# Nanobody substitutions at a strand-and-loop site on a HicB-like antitoxin

This site posed a problem of mixed chemistry. Its strands and loops placed methionine, alanine, proline and tyrosine beside acidic glutamates, so a binder had to cover nonpolar surface while providing partners for charged and backbone groups. The target was the HicB-like antitoxin of toxin-antitoxin system domain-containing protein from bacteria, possibly a single domain of it, and the binder was a 112-residue nanobody (VHH).

Target sequence: MRSYKVPIMIEPCEEGGYYAACPSLSGCASQGETYLEVLANIQEAVLGYIESLIAHGDPVPLAPLGEHLVHSAGTI

Starting nanobody: EVQLVESGGGLVQAGGSLRLSCVASGITLGSGFTAWYRQPPGNERDWVATIGRGSTLYADSVKGRFTVSRDNAKNTLYLQMNSLEPEDTATYYCWDQRNRIWGQGTLVTVSS

Backbone model:
Amino acid sequence: MRSYKVPIMIEPCEEGGYYAACPSLSGCASQGETYLEVLANIQEAVLGYIESLIAHGDPVPLAPLGEHLVHSAGTI
Amino acid sequence: EVQLVESGGGLVQAGGSLRLSCVASGITLGSGFTAWYRQPPGNERDWVATIGRGSTLYADSVKGRFTVSRDNAKNTLYLQMNSLEPEDTATYYCWDQRNRIWGQGTLVTVSS
Repeated sequence: MRSYKVPIMIEPCEEGGYYAACPSLSGCASQGETYLEVLANIQEAVLGYIESLIAHGDPVPLAPLGEHLVHSAGTI
Repeated sequence: EVQLVESGGGLVQAGGSLRLSCVASGITLGSGFTAWYRQPPGNERDWVATIGRGSTLYADSVKGRFTVSRDNAKNTLYLQMNSLEPEDTATYYCWDQRNRIWGQGTLVTVSS
């Protein structure tokens, strides 16, 4: 399974940089200095989270969406 | 002491409305993402809604019926639930992403 519908939120930190979360995967979050960096970091975190769920036989709480990862952008 | 305390749960008829509150102490909710999750009886905890400083996002099952909001002056997260259905029956939990802390939950029962 290569892709899921992944809700993602990204916002700037008051202290600088950006933070992101995938709400469907509780605790799945990332940070970065730029929007593009945090986007890459949260995508990597989501993939690692999903791999861990599959390896442990846990359900993946995401809807499948073919072969591409889809995200919902937050505000800047 | 750091904690999140949910309130406002109860028994409500289908089609009715309910407003949940989550009061935070020891942390500031307005600094990042805060969210509502719910756990139906005998099932996994599901995401409901998240609010940040300038964004909101909802699970598809609640869009148009539920509204998340946050009053930073009162350090309180809210969930307005309208057009409730029996499938909305669950324990509702408050979550703060930055501090990675859960509340204790408040039970919502929707009768038909």

All structures and outcomes described here were predicted by a model, and none came from an experiment. Residues were numbered sequentially along each chain, without an antibody numbering scheme.

In the starting complex, the nanobody's CDR1 lay across the target's strands, CDR2 hydrogen-bonded around target E11, and CDR3 reached target A21, A29 and E15. Nanobody framework residues Y37, W47 and W102 met the target's loops, and D60 formed a salt bridge with target K5. Each mutant was made from the current lead, initially this design, and compared with it. All substitutions were in the nanobody.

## 1. L57Y

L57 in CDR2 rested against target P7 and M9. Were the binder to take on L57Y, the predicted result would be a loss of binding. The mutant could not be placed reliably on the target, so its contacts were unknown. A rigid ring with a polar tip may have suited this nonpolar patch less well than leucine.

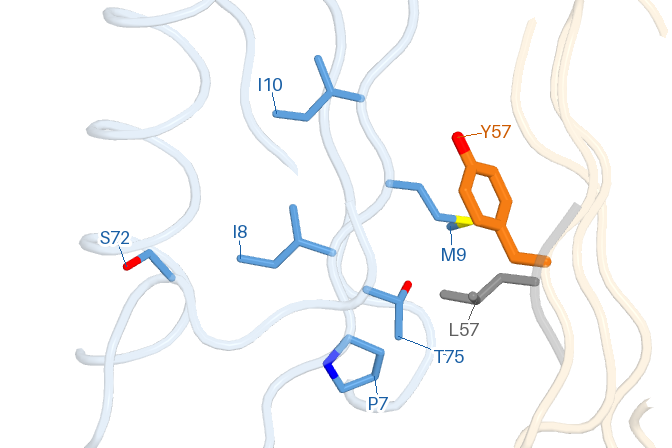
L57Y near target P7 and M9, with the old side chain in gray, the new one in orange and target residues in blue. In every panel, a dashed line is a polar contact in that particular model; the description keeps to bonds found in a majority of the models.

## 2. R98V

R98 in CDR3 formed a salt bridge with target E15. R98V likely disfavored complex formation, and no dependable binding mode emerged. Valine has neither the charge nor the reach to pair with a glutamate, which was a plausible cause.

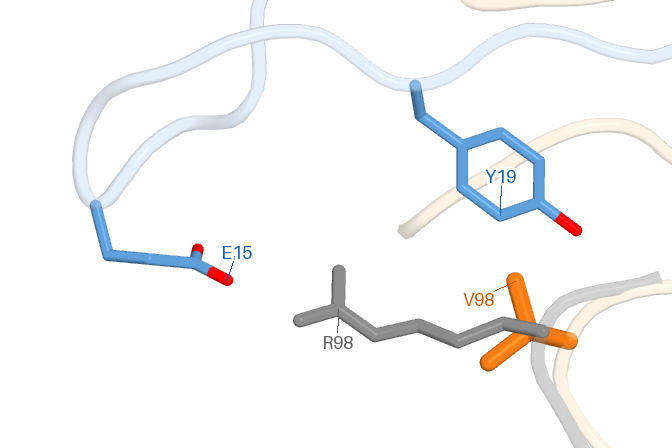
R98V with target E15 and Y19.

## 3. S55T

S55 in CDR2 hydrogen-bonded to target E11 through its backbone and its side chain. Following S55T, predicted binding was reduced, and the complex was too uncertain to inspect. Threonine retains the hydroxyl, so its added methyl group may have crowded the site or altered the loop's shape.

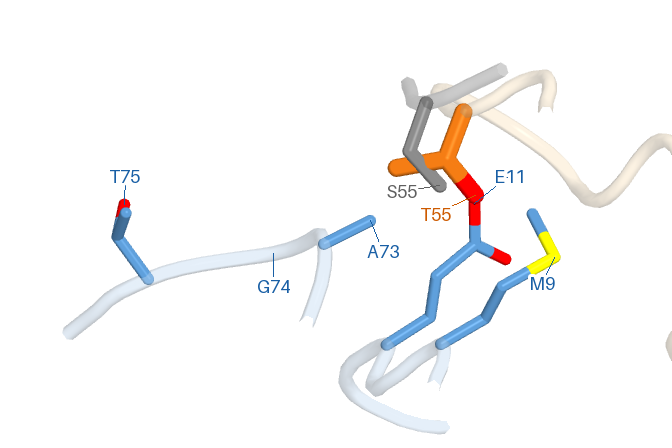
S55T with target M9, E11 and T75.

## 4. L57I

L57I rearranged the branching of the leucine that touched target P7 and M9. If it were engineered into this binder, the target would be expected to find it a looser partner. The model settled on no clear placement. Since the two residues share size and nonpolar character, shape appeared to matter here.

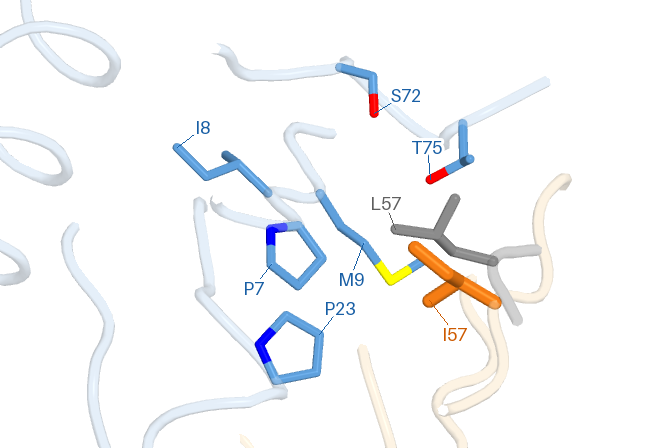
L57I with target P7, M9 and P23.

## 5. S55Y

S55Y put a large aromatic residue in place of the serine bonded to target E11. With this substitution, the predicted result was a loss of binding, without a trustworthy model of the complex. Tyrosine carries its hydroxyl much farther from the backbone and probably could not reproduce serine's short-range bond.

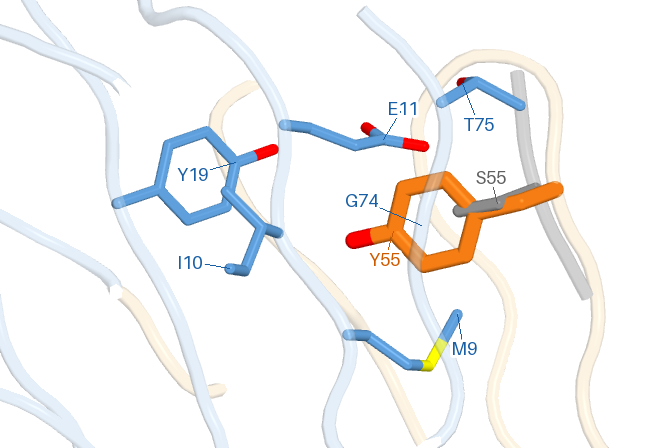
S55Y laid onto the earlier design's pose, with target M9, E11 and Y19.

## 6. F33M

F33 in CDR1 covered target M9, I10, E11, Y19, A20 and A21. F33M likely disfavored complex formation, and the mutant's position on the target remained unresolved. Methionine is nonpolar too, but its flexible chain may have been a poor substitute for a flat ring spanning neighbouring strands.

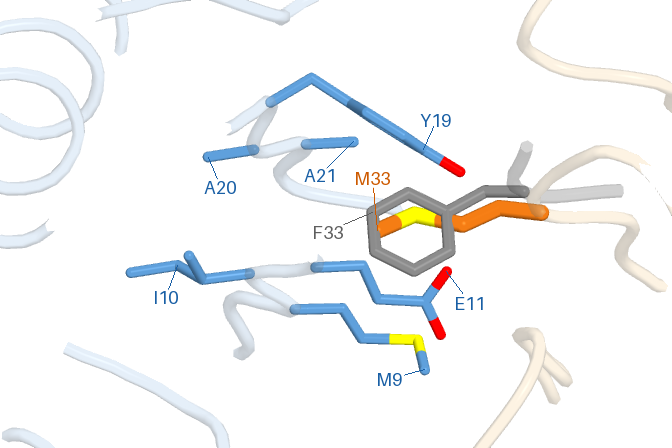
F33M with target M9, I10, E11, Y19, A20 and A21.

## 7. S31K+Q97E

S31 in CDR1 only grazed target Y19, while Q97 in CDR3 lay against target A21 and A29. Following S31K+Q97E, predicted binding was greatly enhanced, and this mutant became the current lead.

K31 formed a salt bridge with target E14, and E97 added target Y19 to the contacts glutamine had made. A complementary charge at the acidic loop and broader coverage of the strands could each have helped, but neither substitution was tested alone.

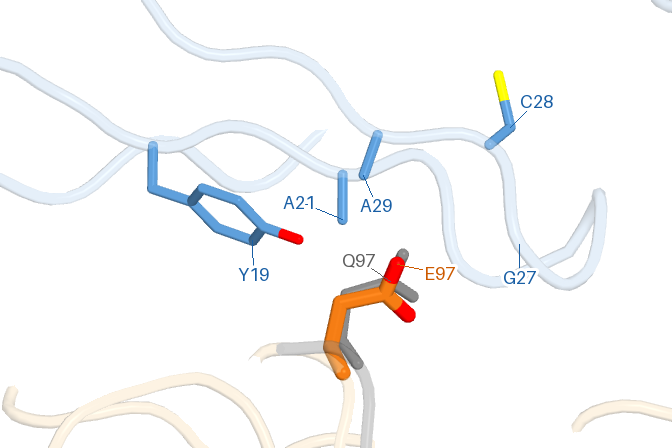
Q97E with target Y19, A21 and A29.

## 8. T50I+G54S

In CDR2, T50 touched target M9, and the backbone of G54 hydrogen-bonded to target E11. If T50I+G54S were engineered into the current lead, the target would be expected to find it an essentially unchanged partner. The pair was not carried forward.

I50 reached target P23 as well as M9, and S54 added a side-chain hydrogen bond to E11. However, the nanobody's K31 lost its salt bridge with target E14, so gains and losses may have cancelled.

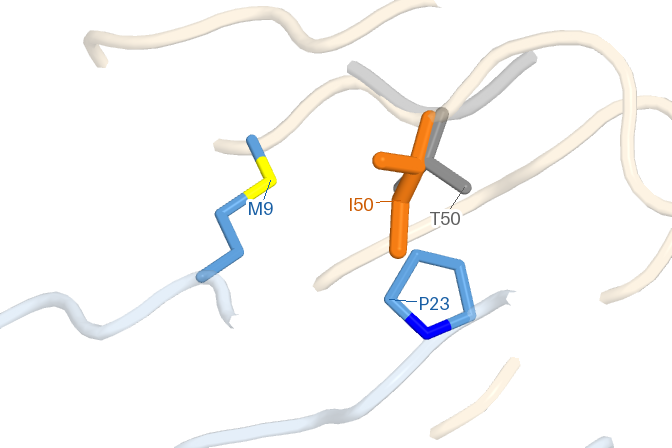
T50I with target M9 and P23.

## 9. R53F+L57V

R53 in CDR2 bonded to target E11 through its own backbone and also to the backbone of target P12, while L57 touched target P7 and M9. Were the binder to take on R53F+L57V, the predicted result would be a large loss of binding.

F53 kept the backbone bond and leaned on target E11 and C13, but lost the bond to P12. V57 touched target M9 and V70 and no longer reached P7. Elsewhere, nanobody K31 lost its salt bridge and F33 lost target I10 and A20, although nanobody W95 gained contact with target S26 and E97 bonded to the backbone of target G27. The new contacts apparently did not compensate for a poorer fit along the strands.

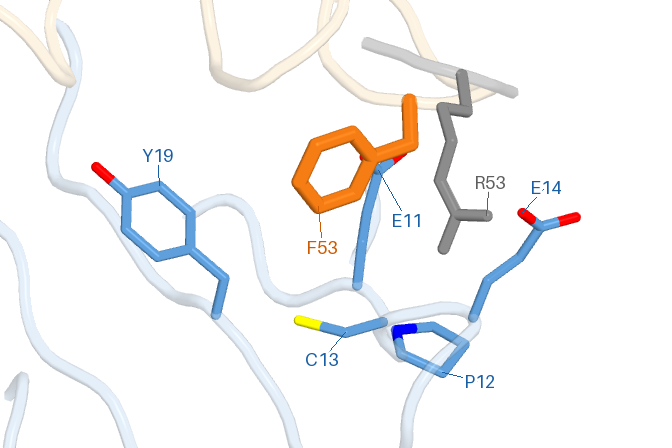
R53F with target E11, P12 and C13.

## 10. S55N+L57F

S55 was bonded to target E11, and L57 sat against target P7 and M9. S55N+L57F likely disfavored complex formation. N55 preserved the hydrogen bonding, but F57 touched only M9, and the nanobody's W47 also lost P7. Uncovering that proline was a possible cause, though a cost from asparagine could not be excluded.

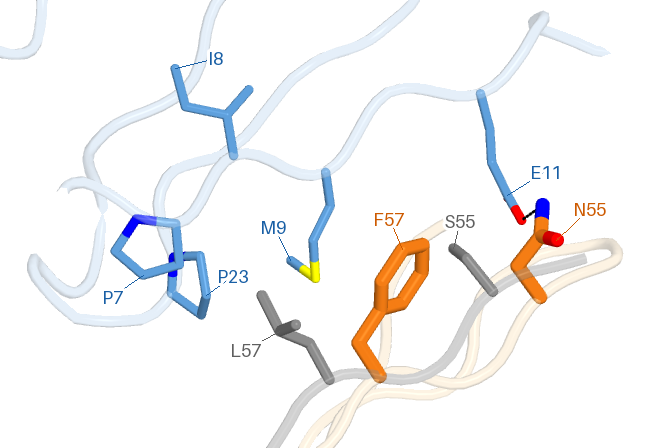
S55N+L57F with target P7, M9 and E11.

## 11. G52S+R53W

G52 in CDR2 lightly brushed target M9 and E11, next to R53 and its bonds to target E11 and P12. Following G52S+R53W, predicted binding was sharply reduced, and no credible arrangement of the complex was found. A side chain at 52 might have crowded the strand, or tryptophan might have failed to replace arginine's polar contact. The two effects could not be separated.

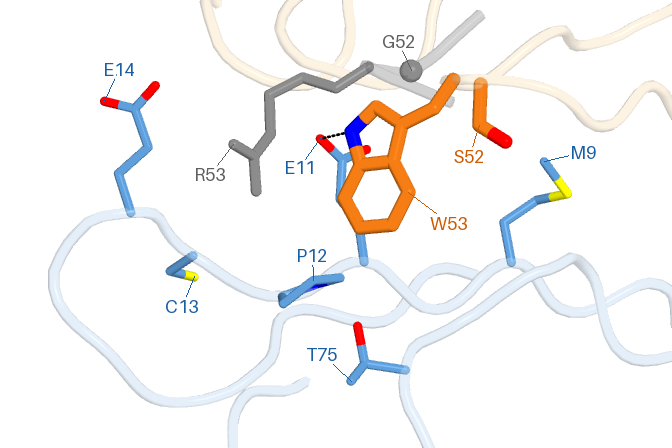
G52S+R53W with target M9, E11 and P12.

## 12. S55N+E97N

S55 hydrogen-bonded to target E11, and E97 lay over target Y19, A21 and A29. With S55N+E97N engineered in, the target would be expected to find the binder a much looser partner.

N55 again kept the bonds to E11, whereas the shorter N97 only skimmed the residues glutamate had covered. This suggested that reach mattered at 97, although S55N had also been part of the weaker mutant 10 and may have contributed.

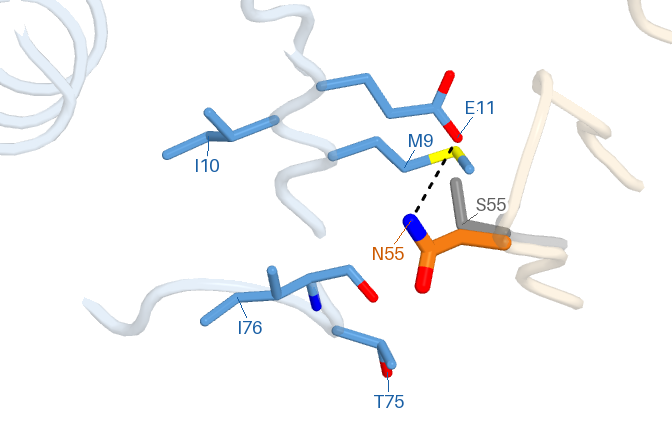
S55N with target M9, I10 and E11.

## 13. G54H

G54 met target E11 through a backbone hydrogen bond. Were the binder to take on G54H, the predicted result would be an improvement in binding, and this mutant became the current lead. H54 kept the bond and laid its side chain against E11. As the only substitution, it accounted for the gain, probably by adding contact surface without disturbing the backbone pairing.

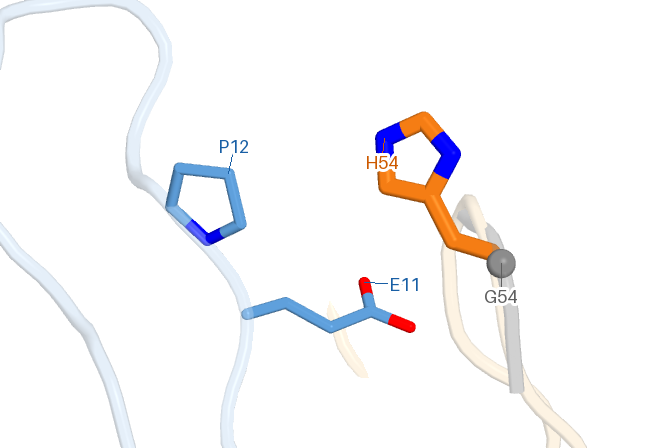
G54H with target E11 and P12.

## 14. T50V+S55R

In the current lead, T50 touched target M9 and P23, and S55 remained bonded to target E11. T50V+S55R likely disfavored complex formation strongly.

V50 kept threonine's contacts. R55 retained the backbone bond to E11, but its side chain bonded to the backbone of target T75 instead of the glutamate. Nanobody W47 gained a hydrogen bond to target S24, while L57 lost target P7. The lost E11 and P7 contacts offered a likely explanation, though removing the hydroxyl at 50 may also have mattered.

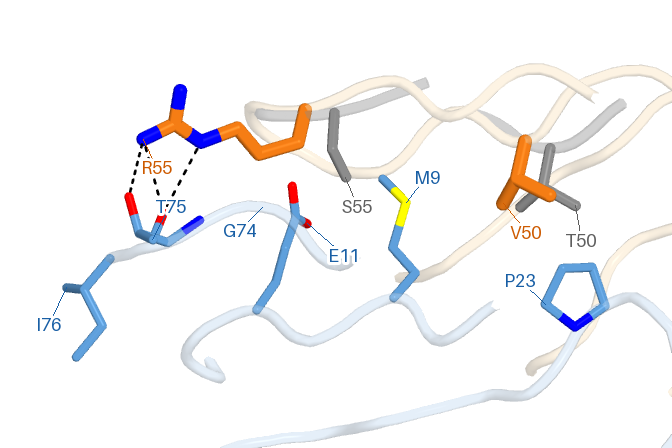
T50V+S55R with target M9, E11, P23 and T75.

## 15. G52L

G52 made only slight contact with target M9 and E11. Following G52L, predicted binding was greatly reduced. The nanobody adopted a different orientation, with L52 against target Y19, A29 and S30. The original arrangement probably left little room for a side chain here, which would also fit mutant 11.

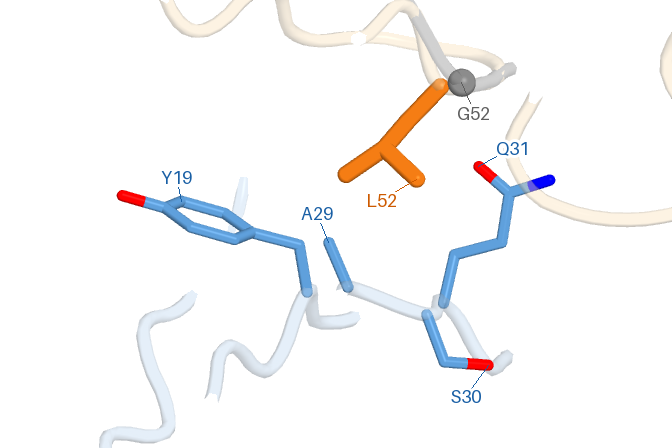
G52L with target Y19, A29 and S30, with the old binder laid onto the new pose.

## 16. H54N+S55A

H54 and S55 both hydrogen-bonded to target E11, with the histidine also resting against it. If H54N+S55A were engineered into this binder, the target would be expected to find it a far looser partner.

N54 kept only the backbone bond. A55 lost its hydrogen bonding altogether and merely brushed target M9 and E11. Both substitutions thinned the contacts around the same glutamate, and both may have contributed.

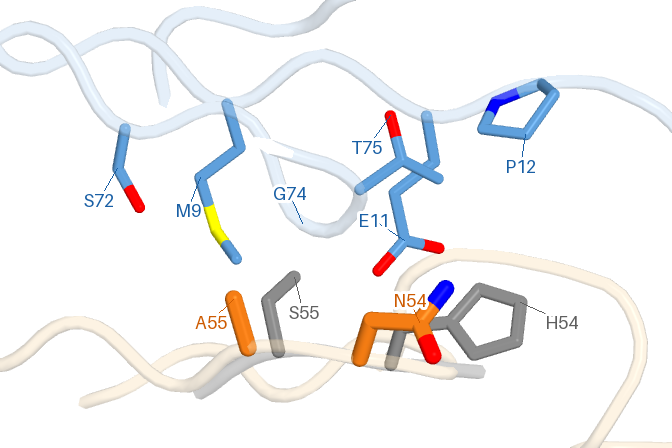
H54N+S55A with target M9, E11 and P12.

## 17. F33D

F33 spanned the target's strands from M9 to E11 and from Y19 to A21. With F33D, the predicted result was a large loss of binding, and the complex could not be modelled with confidence. Aspartate removed the ring and would have put a negative charge on a largely nonpolar surface near target E11. Together with F33M, this suggested a need for both nonpolar character and a broad, flat shape.

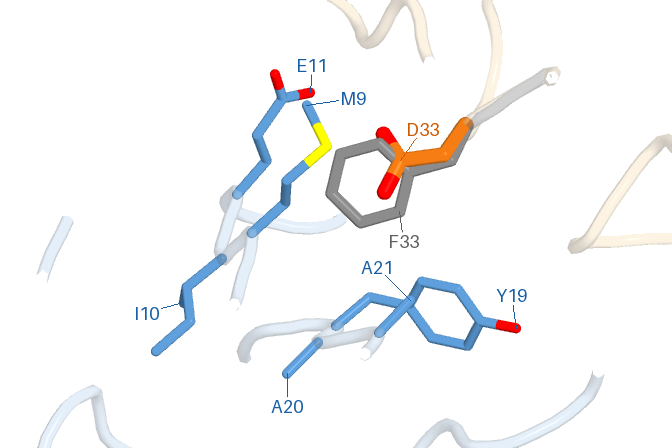
F33D laid onto the earlier design's pose, with target M9, E11, Y19 and A21.

## The resulting design

The best design overall was mutant 13, which carried S31K+G54H+Q97E.

Final nanobody: EVQLVESGGGLVQAGGSLRLSCVASGITLGKGFTAWYRQPPGNERDWVATIGRHSTLYADSVKGRFTVSRDNAKNTLYLQMNSLEPEDTATYYCWDERNRIWGQGTLVTVSS

It was predicted to bind far better than the starting nanobody, with moderate confidence in the interface. Nanobody R53 now also touched target E14, R100 bonded to the backbone of target G27, and E44 met target P59. The earlier salt bridges from nanobody K31, D60 and R98 were not among its modelled contacts, so their importance remained uncertain.

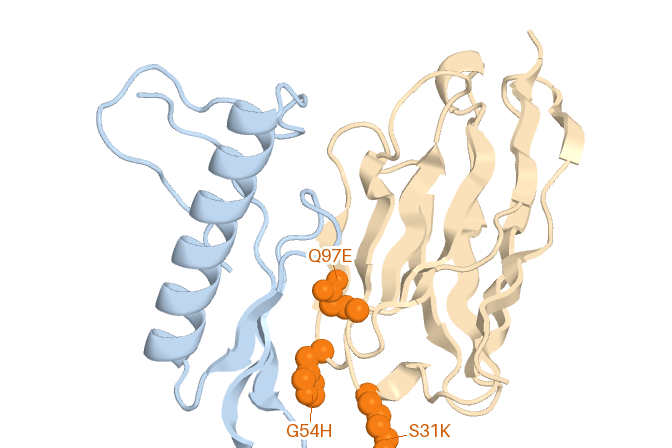
The whole final complex, with the target in pale blue, the binder in pale orange and side chains that differ from the start as orange spheres.

## What the target wanted from a binder

The predictions favored a flat nonpolar ring, F33, across the target's strands, and the particular shape of L57 against target P7 and M9. Around target E11, they favored backbone hydrogen bonds from binder positions 53 to 55, with arginine at 53 to reach P12, histidine at 54 to add contact and a small hydroxyl-bearing serine at 55. Glycine at 52 appeared to leave the necessary room. K31 and E97 were favored as a pair, with E97 long enough to cover target Y19, A21 and A29, and arginine was preferred to valine at 98. The binder's aromatic framework residues Y37, W47 and W102 covered the target loop around P23 and S26, but were never varied.

The predictions argued against removing the ring at 33, adding bulk at 52, and replacing S55 or L57, even with close chemical relatives. They also gave no support to gaining new contacts at the expense of those around target P7 and E11.